# Fitting a helical minibinder to an ABC transporter ATP-binding protein

How can a small helical protein grip a surface that mixes aromatic rings with polar side chains and exposed backbone? It has to cover the nonpolar parts while leaving each polar group a partner, either water or a hydrogen-bonding group of its own. That is the problem posed by this site on an ABC transporter ATP-binding protein from Bacillota. All structures and binding effects here are computed predictions, not experimental observations.

Target sequence: MNILTIKDLSVKHRDSTILDQVNLTVQEGEWLALVGESGSGKSVMASAIGGLLPPELMVLSGRIFLDDQEITRFSDKEFQKIRGKEIAYIFQDYQGAFTPFMTIGKQFDEMLKTHTGMSKNERKQCSLLSLQKVRLSEERVYKSYPFQLSGGQLQRAAIAMATILKPKLLIADEPTTALDSLTAAKVLELIADLTKQTKSAVLFITHDLRHVRKYASNLAIILRGEIVEFGDKKTIIKEPQHLYTKQLFSAVPALRETPARLLPNNVKQEATY

Starting binder sequence: FKGLKDPKERKKLEERARETFRAILKYKKEPTEENRKEALRLIEEFEKRFGKYLPKEYRKALRELKKELESQ

Backbone model:
């Protein structure tokens, strides 16, 4: 039922609280969008879930569950067993998904060898199928080094690797922020198609409300390290409760002070973007 | 990496490989003369410094890319 459960999670950087008593859940097959401004704690939460916090950040309190298993206190070795298999990441910097001096195929092979009992031939066939699902020339890409691929090919290969083991949880952390609109749409459609087949729970971290409206089933609104609203996307958009949420979804071109008495007087609209 | 046991040197190898990789991708995205020359420079420096530690197939692929960039 619930694939990810976060209970009263707090994370700090030295004396600063970055996440403060955060609660959320993501269910099987659900896309939960985590929405908030830069610096609100979105990426810190993503990192905490998979044991990827940098050394200067620490979990102060709270619990994280994957399915029925608490993973909050997992060692690095325990996290290594689940990263790539049960929890997978898609990051904005897809170049970082691959070691530059190994072929794509060898990297798939090593990941499958770590997490499965497949034979060498089974691992190869599984890898080729995964690459084919993301519409790559699977035989050629399998033998290629990352530098031999275009950015788009490399991105699709990274998505294939993240989804090949049908993870319970896929964390997509700003996966399209550096992309143009058309490329971003293609990437999100690919992720959506693949995760629909696997019924993966998706934690979708983004600033882009258009993508939230299109892909998310549920929302969590984060402000200054706190979840201020959480629930069904359609319900929250229709009847937002928190003032910040109301402001996010109030998509009206603002004429903040256009007095009818002084027409035209609209050059000084201070839309801060 | 064959023959490279020092963890600091392995980390430097990875850093230089990623730097070289980023320059190659930048050229593919924006194929200017400046980006071509930078990719070539980084490929040559990486191969000179760390080439003997790299797999044979990787070095071959890198030399093929170098020839392509030189013919532009």
């Amino acid at each position: 039922m619930n694939i990810l459960t976060i209970k009263d999670l707090s994370v700090k950087h030295r004396d600063s609280t970055i996440l403060d008593q955060v609660n959320l859940t993501v269910q099987e097959g659900e896309w939960l969008a985590l929405v908030g401004e830069s610096g609100s704690g979105k990426s810190v939460m993503a990192s905490a879930i998979g044991g990827l916090l940098p050394p200067e950040l620490m979990v102060l309190s709270g619990r994280i569950f994957l399915d029925d298993q608490e993973i909050t206190r997992f060692s690095d070795k325990e996290f290594q067993k689940i990263r790539g298999k049960e929890i997978a990441y898609i990051f904005q910097d897809y170049q970082g998904a691959f070691t530059p001096f190994m072929t794509i195929g060898k990297q798939f092979d090593e990941m499958l060898k770590t997490h499965t009992g497949m034979s060498k031939n089974e691992r190869k066939q599984c890898s080729l199928l995964s690459l084919q699902k993301v519409r790559l020339s699977e035989e050629r890409v399998y033998k290629s080094y990352p530098f031999q691929l275009s950015g788009g090919q490399l991105q699709r290969a990274a998505i294939a690797m993240a989804t090949i083991l049908k993870p319970k949880l896929l964390i997509a952390d700003e996966p399209t922020t550096a992309l143009d609109s058309l490329t971003a749409a293609k990437v999100l459609e690919l992720i959506a198609d693949l995760t629909k087949q696997t019924k993966s729970a998706v934690l979708f971290i983004t600033h882009d409300l258009r993508h939230v409206r299109k892909y998310a089933s549920n929302l969590a609104i984060i402000l200054r390290g706190e979840i201020v609203e959480f629930g069904d996307k359609k319900t929250i958009i229709k009847e937002p409760q928190h003032l910040y949420t109301k402001q996010l979804f109030s998509a009206v071109p603002a004429l903040r002070e256009t007095p009818a008495r002084l027409l035209p007087n609209n050059v000084k609209q201070e839309a801060t973007y | 990496f064959k023959g490279l046991k020092d963890p600091k040197e392995r980390k430097k190898l990875e850093e230089r490989a990623r730097e070289t990789f980023r320059a190659i991708l930048k050229y593919k995205k924006e194929p200017t003369e400046e980006n071509r020359k930078e990719a070539l420079r980084l490929i040559e420096e990486f191969e000179k410094r760390f080439g003997k530690y790299l797999p044979k197939e990787y070095r071959k692929a890198l030399r093929e890319l170098k020839k392509e960039l030189e013919s532009q």

Every mutation is in the 72-residue binder, and residues numbered above 72 belong to the target. The binder's first and third helices face the target's Pro100, Phe101, Tyr145 and Phe147. Each candidate is made from the running best, initially the starting binder, and compared with it.

## 1. Leu25→Val

What does the shortening mutation Leu25→Val do in helix 1?

Result: It is predicted to be harmless, but brings no gain and is not kept. Both side chains rest against the target's Gln95, suggesting that valine is large enough for this contact.

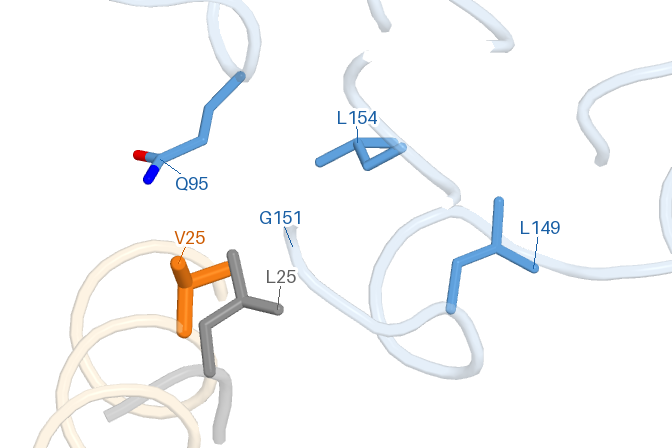
Leu25→Val, with the old side chain gray, the new one orange, and target Gln95, Leu149, Gly151 and Leu154 blue. In every panel, a dashed line is a polar contact in that particular model; the description keeps to bonds found in a majority of the models.

## 2. Arg18→Glu and Ala61→Ser

How does Arg18→Glu in helix 1 combine with Ala61→Ser in helix 3?

Result: The pair underperforms in silico and is dropped. Glutamate loses arginine's hydrogen bond to the target's Phe98 backbone and only grazes Pro100, while serine keeps Phe147 but loses Tyr145. Either mutation could be responsible, and a new hydrogen bond from binder Lys29 to the Ala178 backbone apparently cannot compensate.

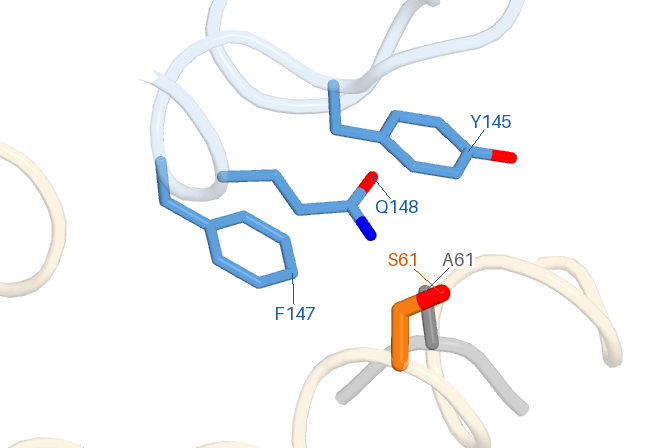
Ala61→Ser beside target Tyr145, Phe147 and Gln148.

## 3. Glu57→Val

What if Glu57→Val removes a charge from helix 3?

Result: The mutation is predicted to be harmful, so glutamate stays. Either residue only brushes the target's Tyr145. Elsewhere, binder Ile24 loses Phe147 and Lys29 gains a hydrogen bond to the Ala178 backbone, so the cost may come from a shift in how the binder sits.

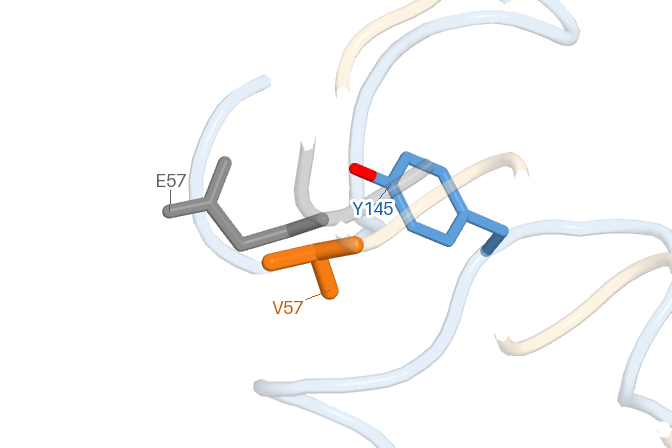
Glu57→Val near target Tyr145.

## 4. Ile24→Tyr and Glu57→Trp

What comes of adding rings to helices 1 and 3 with Ile24→Tyr and Glu57→Trp?

Result: This candidate is predicted to destabilize the complex greatly and is discarded. In the running best, Ile24 lies against the target's Phe147 and Glu57 skims Tyr145. The mutant has no reliable bound arrangement; crowding is plausible, but neither ring can be singled out.

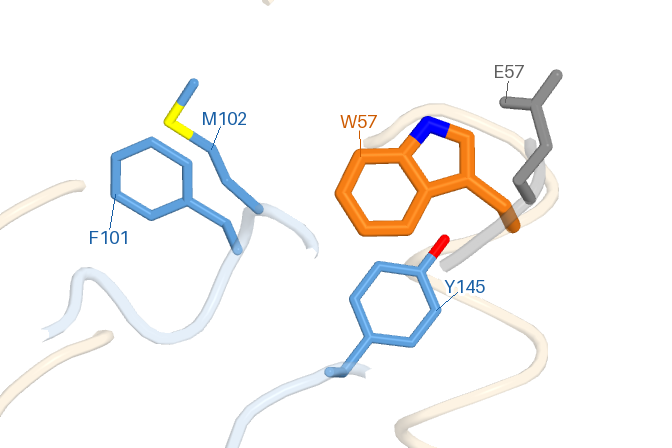
Glu57→Trp with target Phe101, Met102 and Tyr145.

## 5. Glu14→Phe

How does helix 1 respond to Glu14→Phe?

Result: Predicted binding is essentially unchanged, and the running best stands. Phenylalanine meets the target's Phe101 as glutamate does, so pairing two rings seems to add little here.

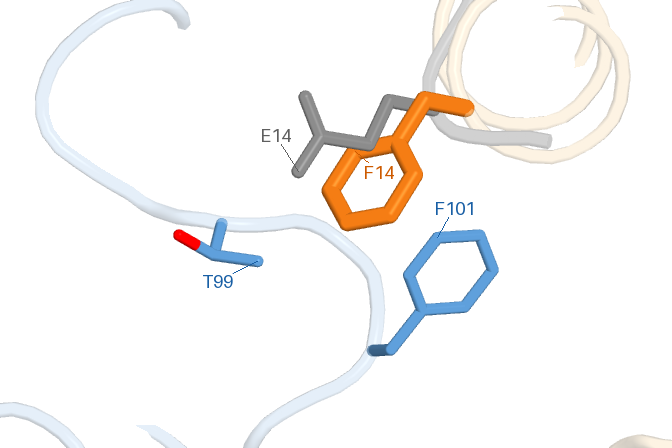
Glu14→Phe next to target Thr99 and Phe101.

## 6. Tyr58→Arg

What happens when Tyr58→Arg trades a ring for a charge in helix 3?

Result: It underperforms severely in silico and is set aside. Tyrosine nestles among the target's Phe101, Tyr145 and Phe147, and its backbone hydrogen-bonds to Tyr145. With arginine, the binder cannot be placed reliably. A flexible, charged chain is probably a poor substitute for a flat ring in this cluster.

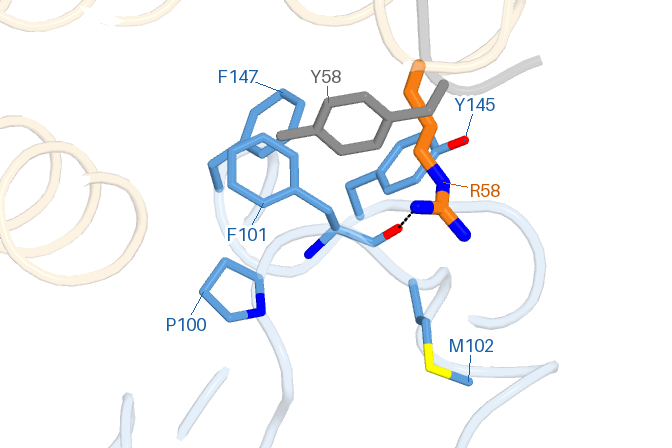
Tyr58→Arg among target Pro100, Phe101, Met102, Tyr145 and Phe147.

## 7. Arg18→Gln and Tyr58→His

What about Arg18→Gln together with Tyr58→His?

Result: The pair is predicted to be harmless, though it does not replace the running best. Glutamine preserves the hydrogen bond to the target's Phe98 backbone and the Pro100 contact. Histidine reproduces tyrosine's contacts, which supports the idea that ring shape matters at position 58.

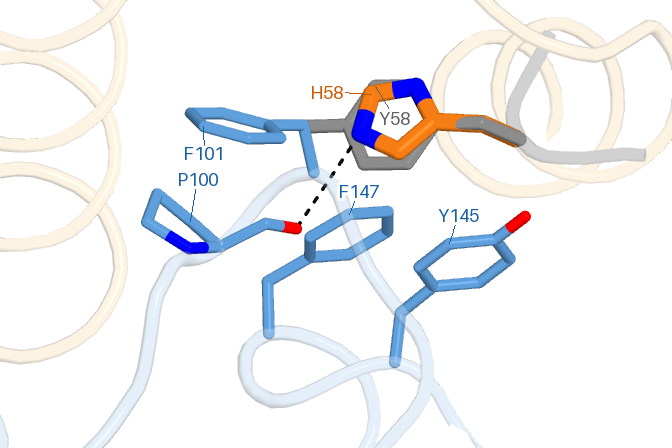
Tyr58→His among target Pro100, Phe101, Tyr145 and Phe147.

## 8. Leu65→Ala

What is the effect of Leu65→Ala, a smaller side chain in helix 3?

Result: It is predicted to stabilize the complex, and this candidate becomes the running best. Alanine still touches the target's Phe147, and binder Arg18 gains a hydrogen bond to the Gln95 backbone. Less bulk may let the helices settle more comfortably around Phe147.

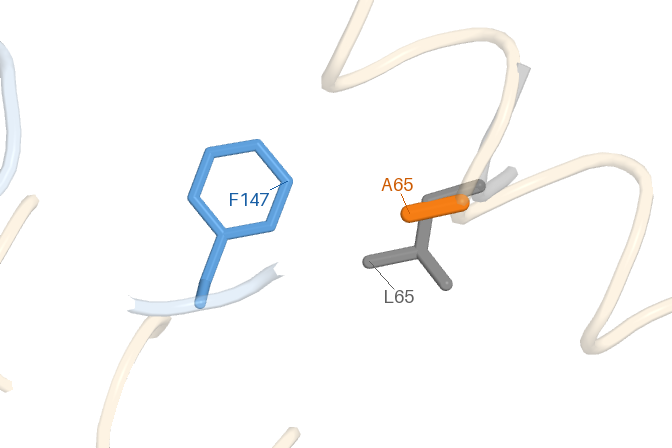
Leu65→Ala beside target Phe147.

## 9. Phe1→Tyr

How does Phe1→Tyr, adding a hydroxyl in the binder's opening loop, fare?

Result: The candidate underperforms in silico, and phenylalanine remains. Both rings contact the target's Phe101, and binder Leu25 even gains Ser150, so the contacts do not explain the decline.

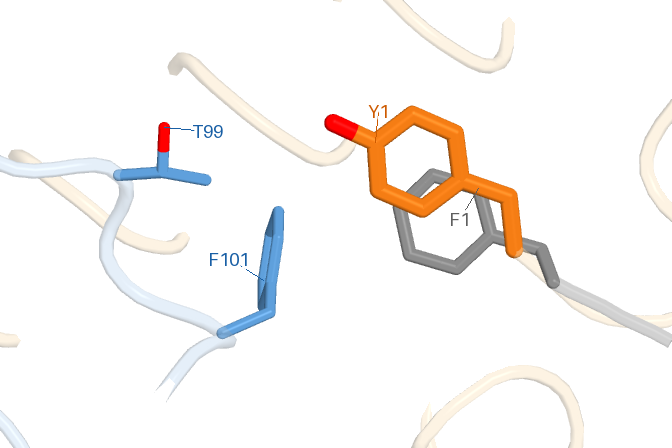
Phe1→Tyr near target Thr99 and Phe101.

## 10. Glu57→Met

What does a flexible, uncharged side chain do in Glu57→Met?

Result: Methionine is predicted to be harmful and is not adopted. Contact with the target's Tyr145 stays marginal, while binder Arg18 loses its hydrogen bond to the Gln95 backbone. Taken with valine, this suggests that a charged residue suits the edge of the interface better than a nonpolar one does at this position.

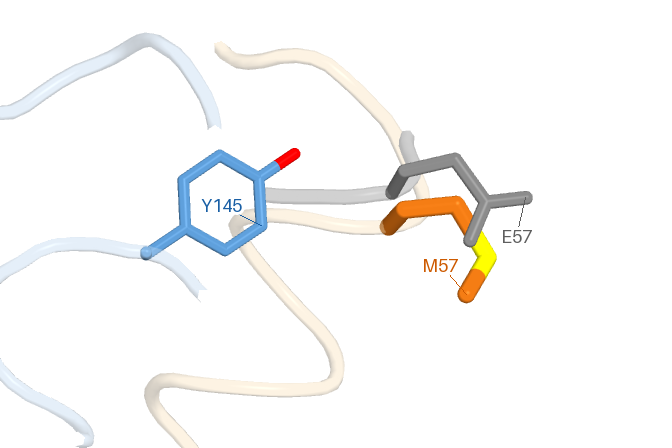
Glu57→Met alongside target Tyr145.

## 11. Glu14→Leu

How does Glu14→Leu compare with the running best?

Result: It underperforms in silico and is left behind. Leucine keeps the target's Phe101 and adds Pro100, but the hydrogen bond from binder Arg18 to the Gln95 backbone disappears. That loss may outweigh the extra packing. The neutral phenylalanine mutation belongs to a design that lacks this bond to begin with.

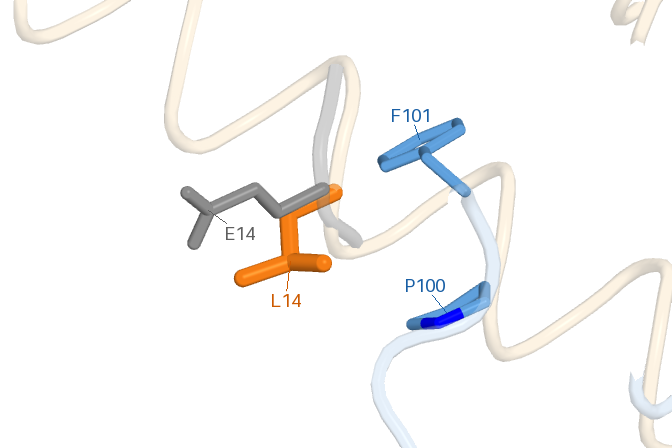
Glu14→Leu with target Pro100 and Phe101.

## 12. Glu68→Leu

What follows from Glu68→Leu, near the end of helix 3?

Result: The mutation is predicted to be helpful and is carried forward. Glutamate has no consistent partner, whereas leucine reaches the target's Phe147. Binder Thr20, Ile24 and Ala61 now meet Phe101, while Glu14 leaves it, Ala17 leaves Pro100 and Phe21 leaves Leu154. The benefit may reflect this wider repacking as much as leucine's nonpolar contact.

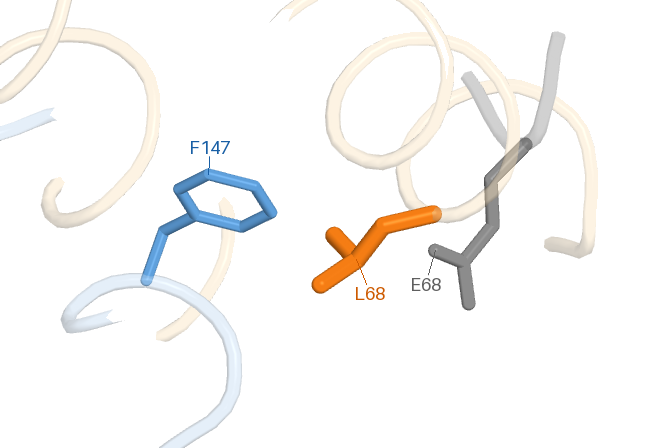
Glu68→Leu beside target Phe147, with the old binder laid onto the new pose.

## 13. Leu25→Gly

What if Leu25→Gly removes this side chain altogether?

Result: Glycine is predicted to destabilize the complex strongly, so leucine is retained. Contact with the target's Gln95 nearly vanishes, and binder Thr20, Ile24 and Ala61 give up Phe101 to Phe1 and Glu14. Lost packing and glycine's tendency to loosen helices could both contribute.

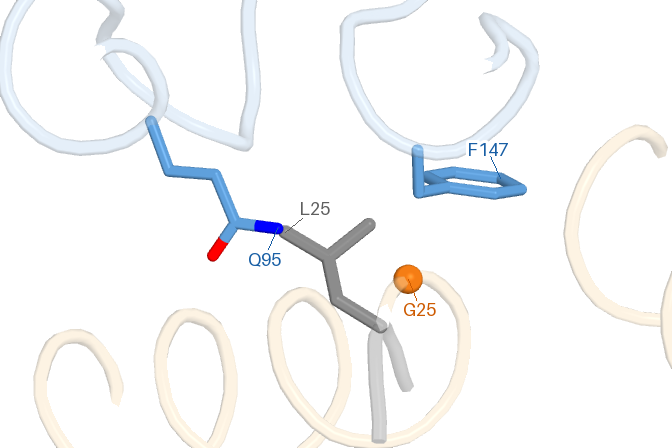
Leu25→Gly near target Gln95 and Phe147.

## 14. Arg22→Lys

How does the charge-preserving Arg22→Lys behave in helix 1?

Result: It performs about equally in silico, and arginine stays. Arginine lightly touches the target's Gln95, and lysine makes similarly faint contact with Gln95 and Asp93, so little appears to be gained or lost.

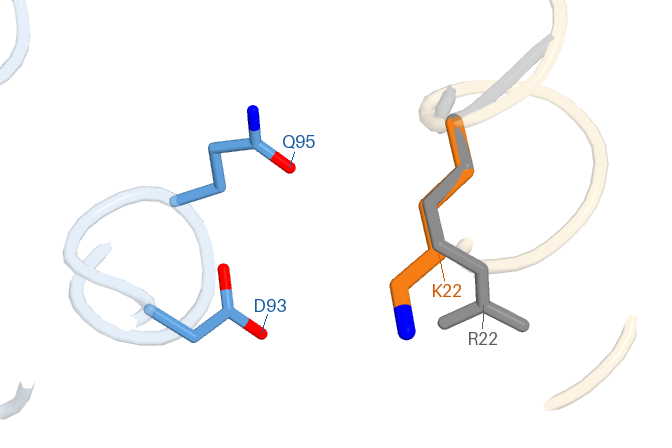
Arg22→Lys with target Asp93 and Gln95.

## 15. Ala17→Met and Leu25→Arg

What do the longer side chains of Ala17→Met and Leu25→Arg do in helix 1?

Result: Together they are predicted to be very harmful, and neither is kept. Beforehand, Ala17 touches the target's Phe101 and Leu25 touches Gln95; afterward, no dependable complex emerges. Crowding at 17 or a partly buried charge at 25 could be the cause, but the pair does not separate them.

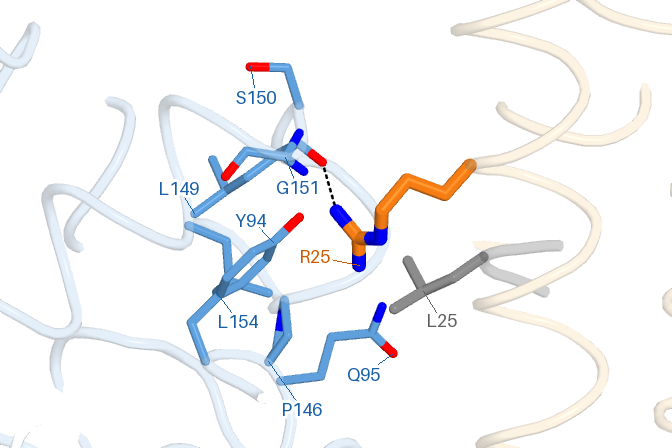
Leu25→Arg amid target residues including Tyr94, Gln95, Pro146 and Leu154.

## 16. Ala61→Met

What happens with Ala61→Met in helix 3?

Result: This candidate underperforms by a wide margin in silico and is rejected. Alanine's methyl group fits against the target's Phe101 and Tyr145, whereas methionine leaves the binder's placement uncertain. There is probably too little room beside those rings.

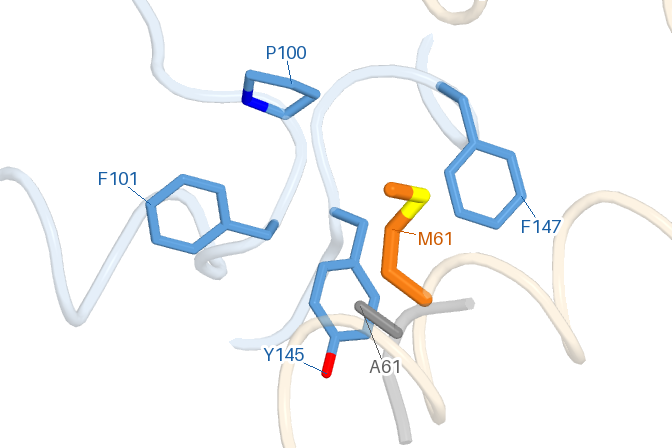
Ala61→Met among target Pro100, Phe101, Tyr145 and Phe147.

## 17. Arg18→Met and Leu25→Met

How do Arg18→Met and Leu25→Met act together in helix 1?

Result: The pair outperforms the running best in silico and is kept. Arg18 by now only skirts the target's Gln95, Gly96, Phe98 and Pro100, whereas Met18 settles against Pro100. Met25 retains Gln95 and also reaches Phe147. Flexible nonpolar chains may follow this surface more closely, although neither mutation can take the credit alone.

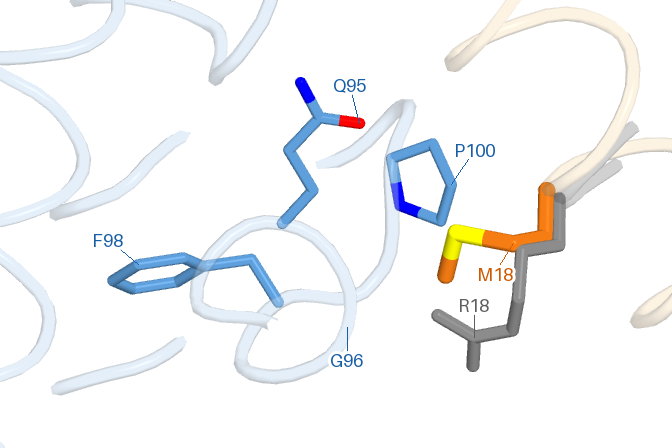
Arg18→Met with target Gln95, Gly96, Phe98 and Pro100.

## What this target wants from a binder

Candidate 17 is the overall best. It carries Arg18→Met, Leu25→Met, Leu65→Ala and Glu68→Leu, and far outperforms the starting binder in silico, with a confidently predicted interface.

Final binder sequence: FKGLKDPKERKKLEERAMETFRAIMKYKKEPTEENRKEALRLIEEFEKRFGKYLPKEYRKALREAKKLLESQ

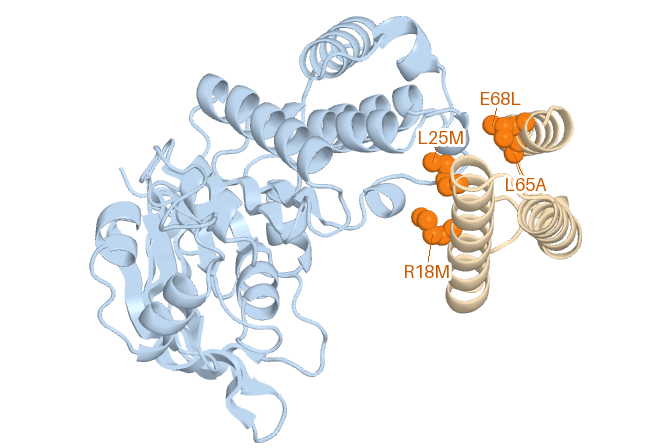
The final complex, with the target pale blue, the binder pale orange and side chains that differ from the start as orange spheres.

The predictions favor close, mostly nonpolar packing around the target's Phe101 and Phe147. Binder Ala17, Thr20, Ile24, Tyr58, Ala61 and Leu62 surround Phe101, while Phe21, Met25, Lys28, Glu64 and Ala65 cover Phe147. Polar contacts complete the interface: binder Lys28 hydrogen-bonds to the backbone of Phe147 and Leu149, and Arg22 forms a salt bridge with Asp93 and a hydrogen bond to Gln95.

Among the side chains tried, the predictions favor a ring at 58, alanine at 61 and 65, and methionines together at 18 and 25. Arginine and lysine both serve at 22. Leucine is preferred at 68, although its direct contact does not persist in the final model. The predictions argue against arginine at 58, a long side chain at 61, glycine at 25, nonpolar replacements for Glu57, leucine at 14 and tyrosine at 1.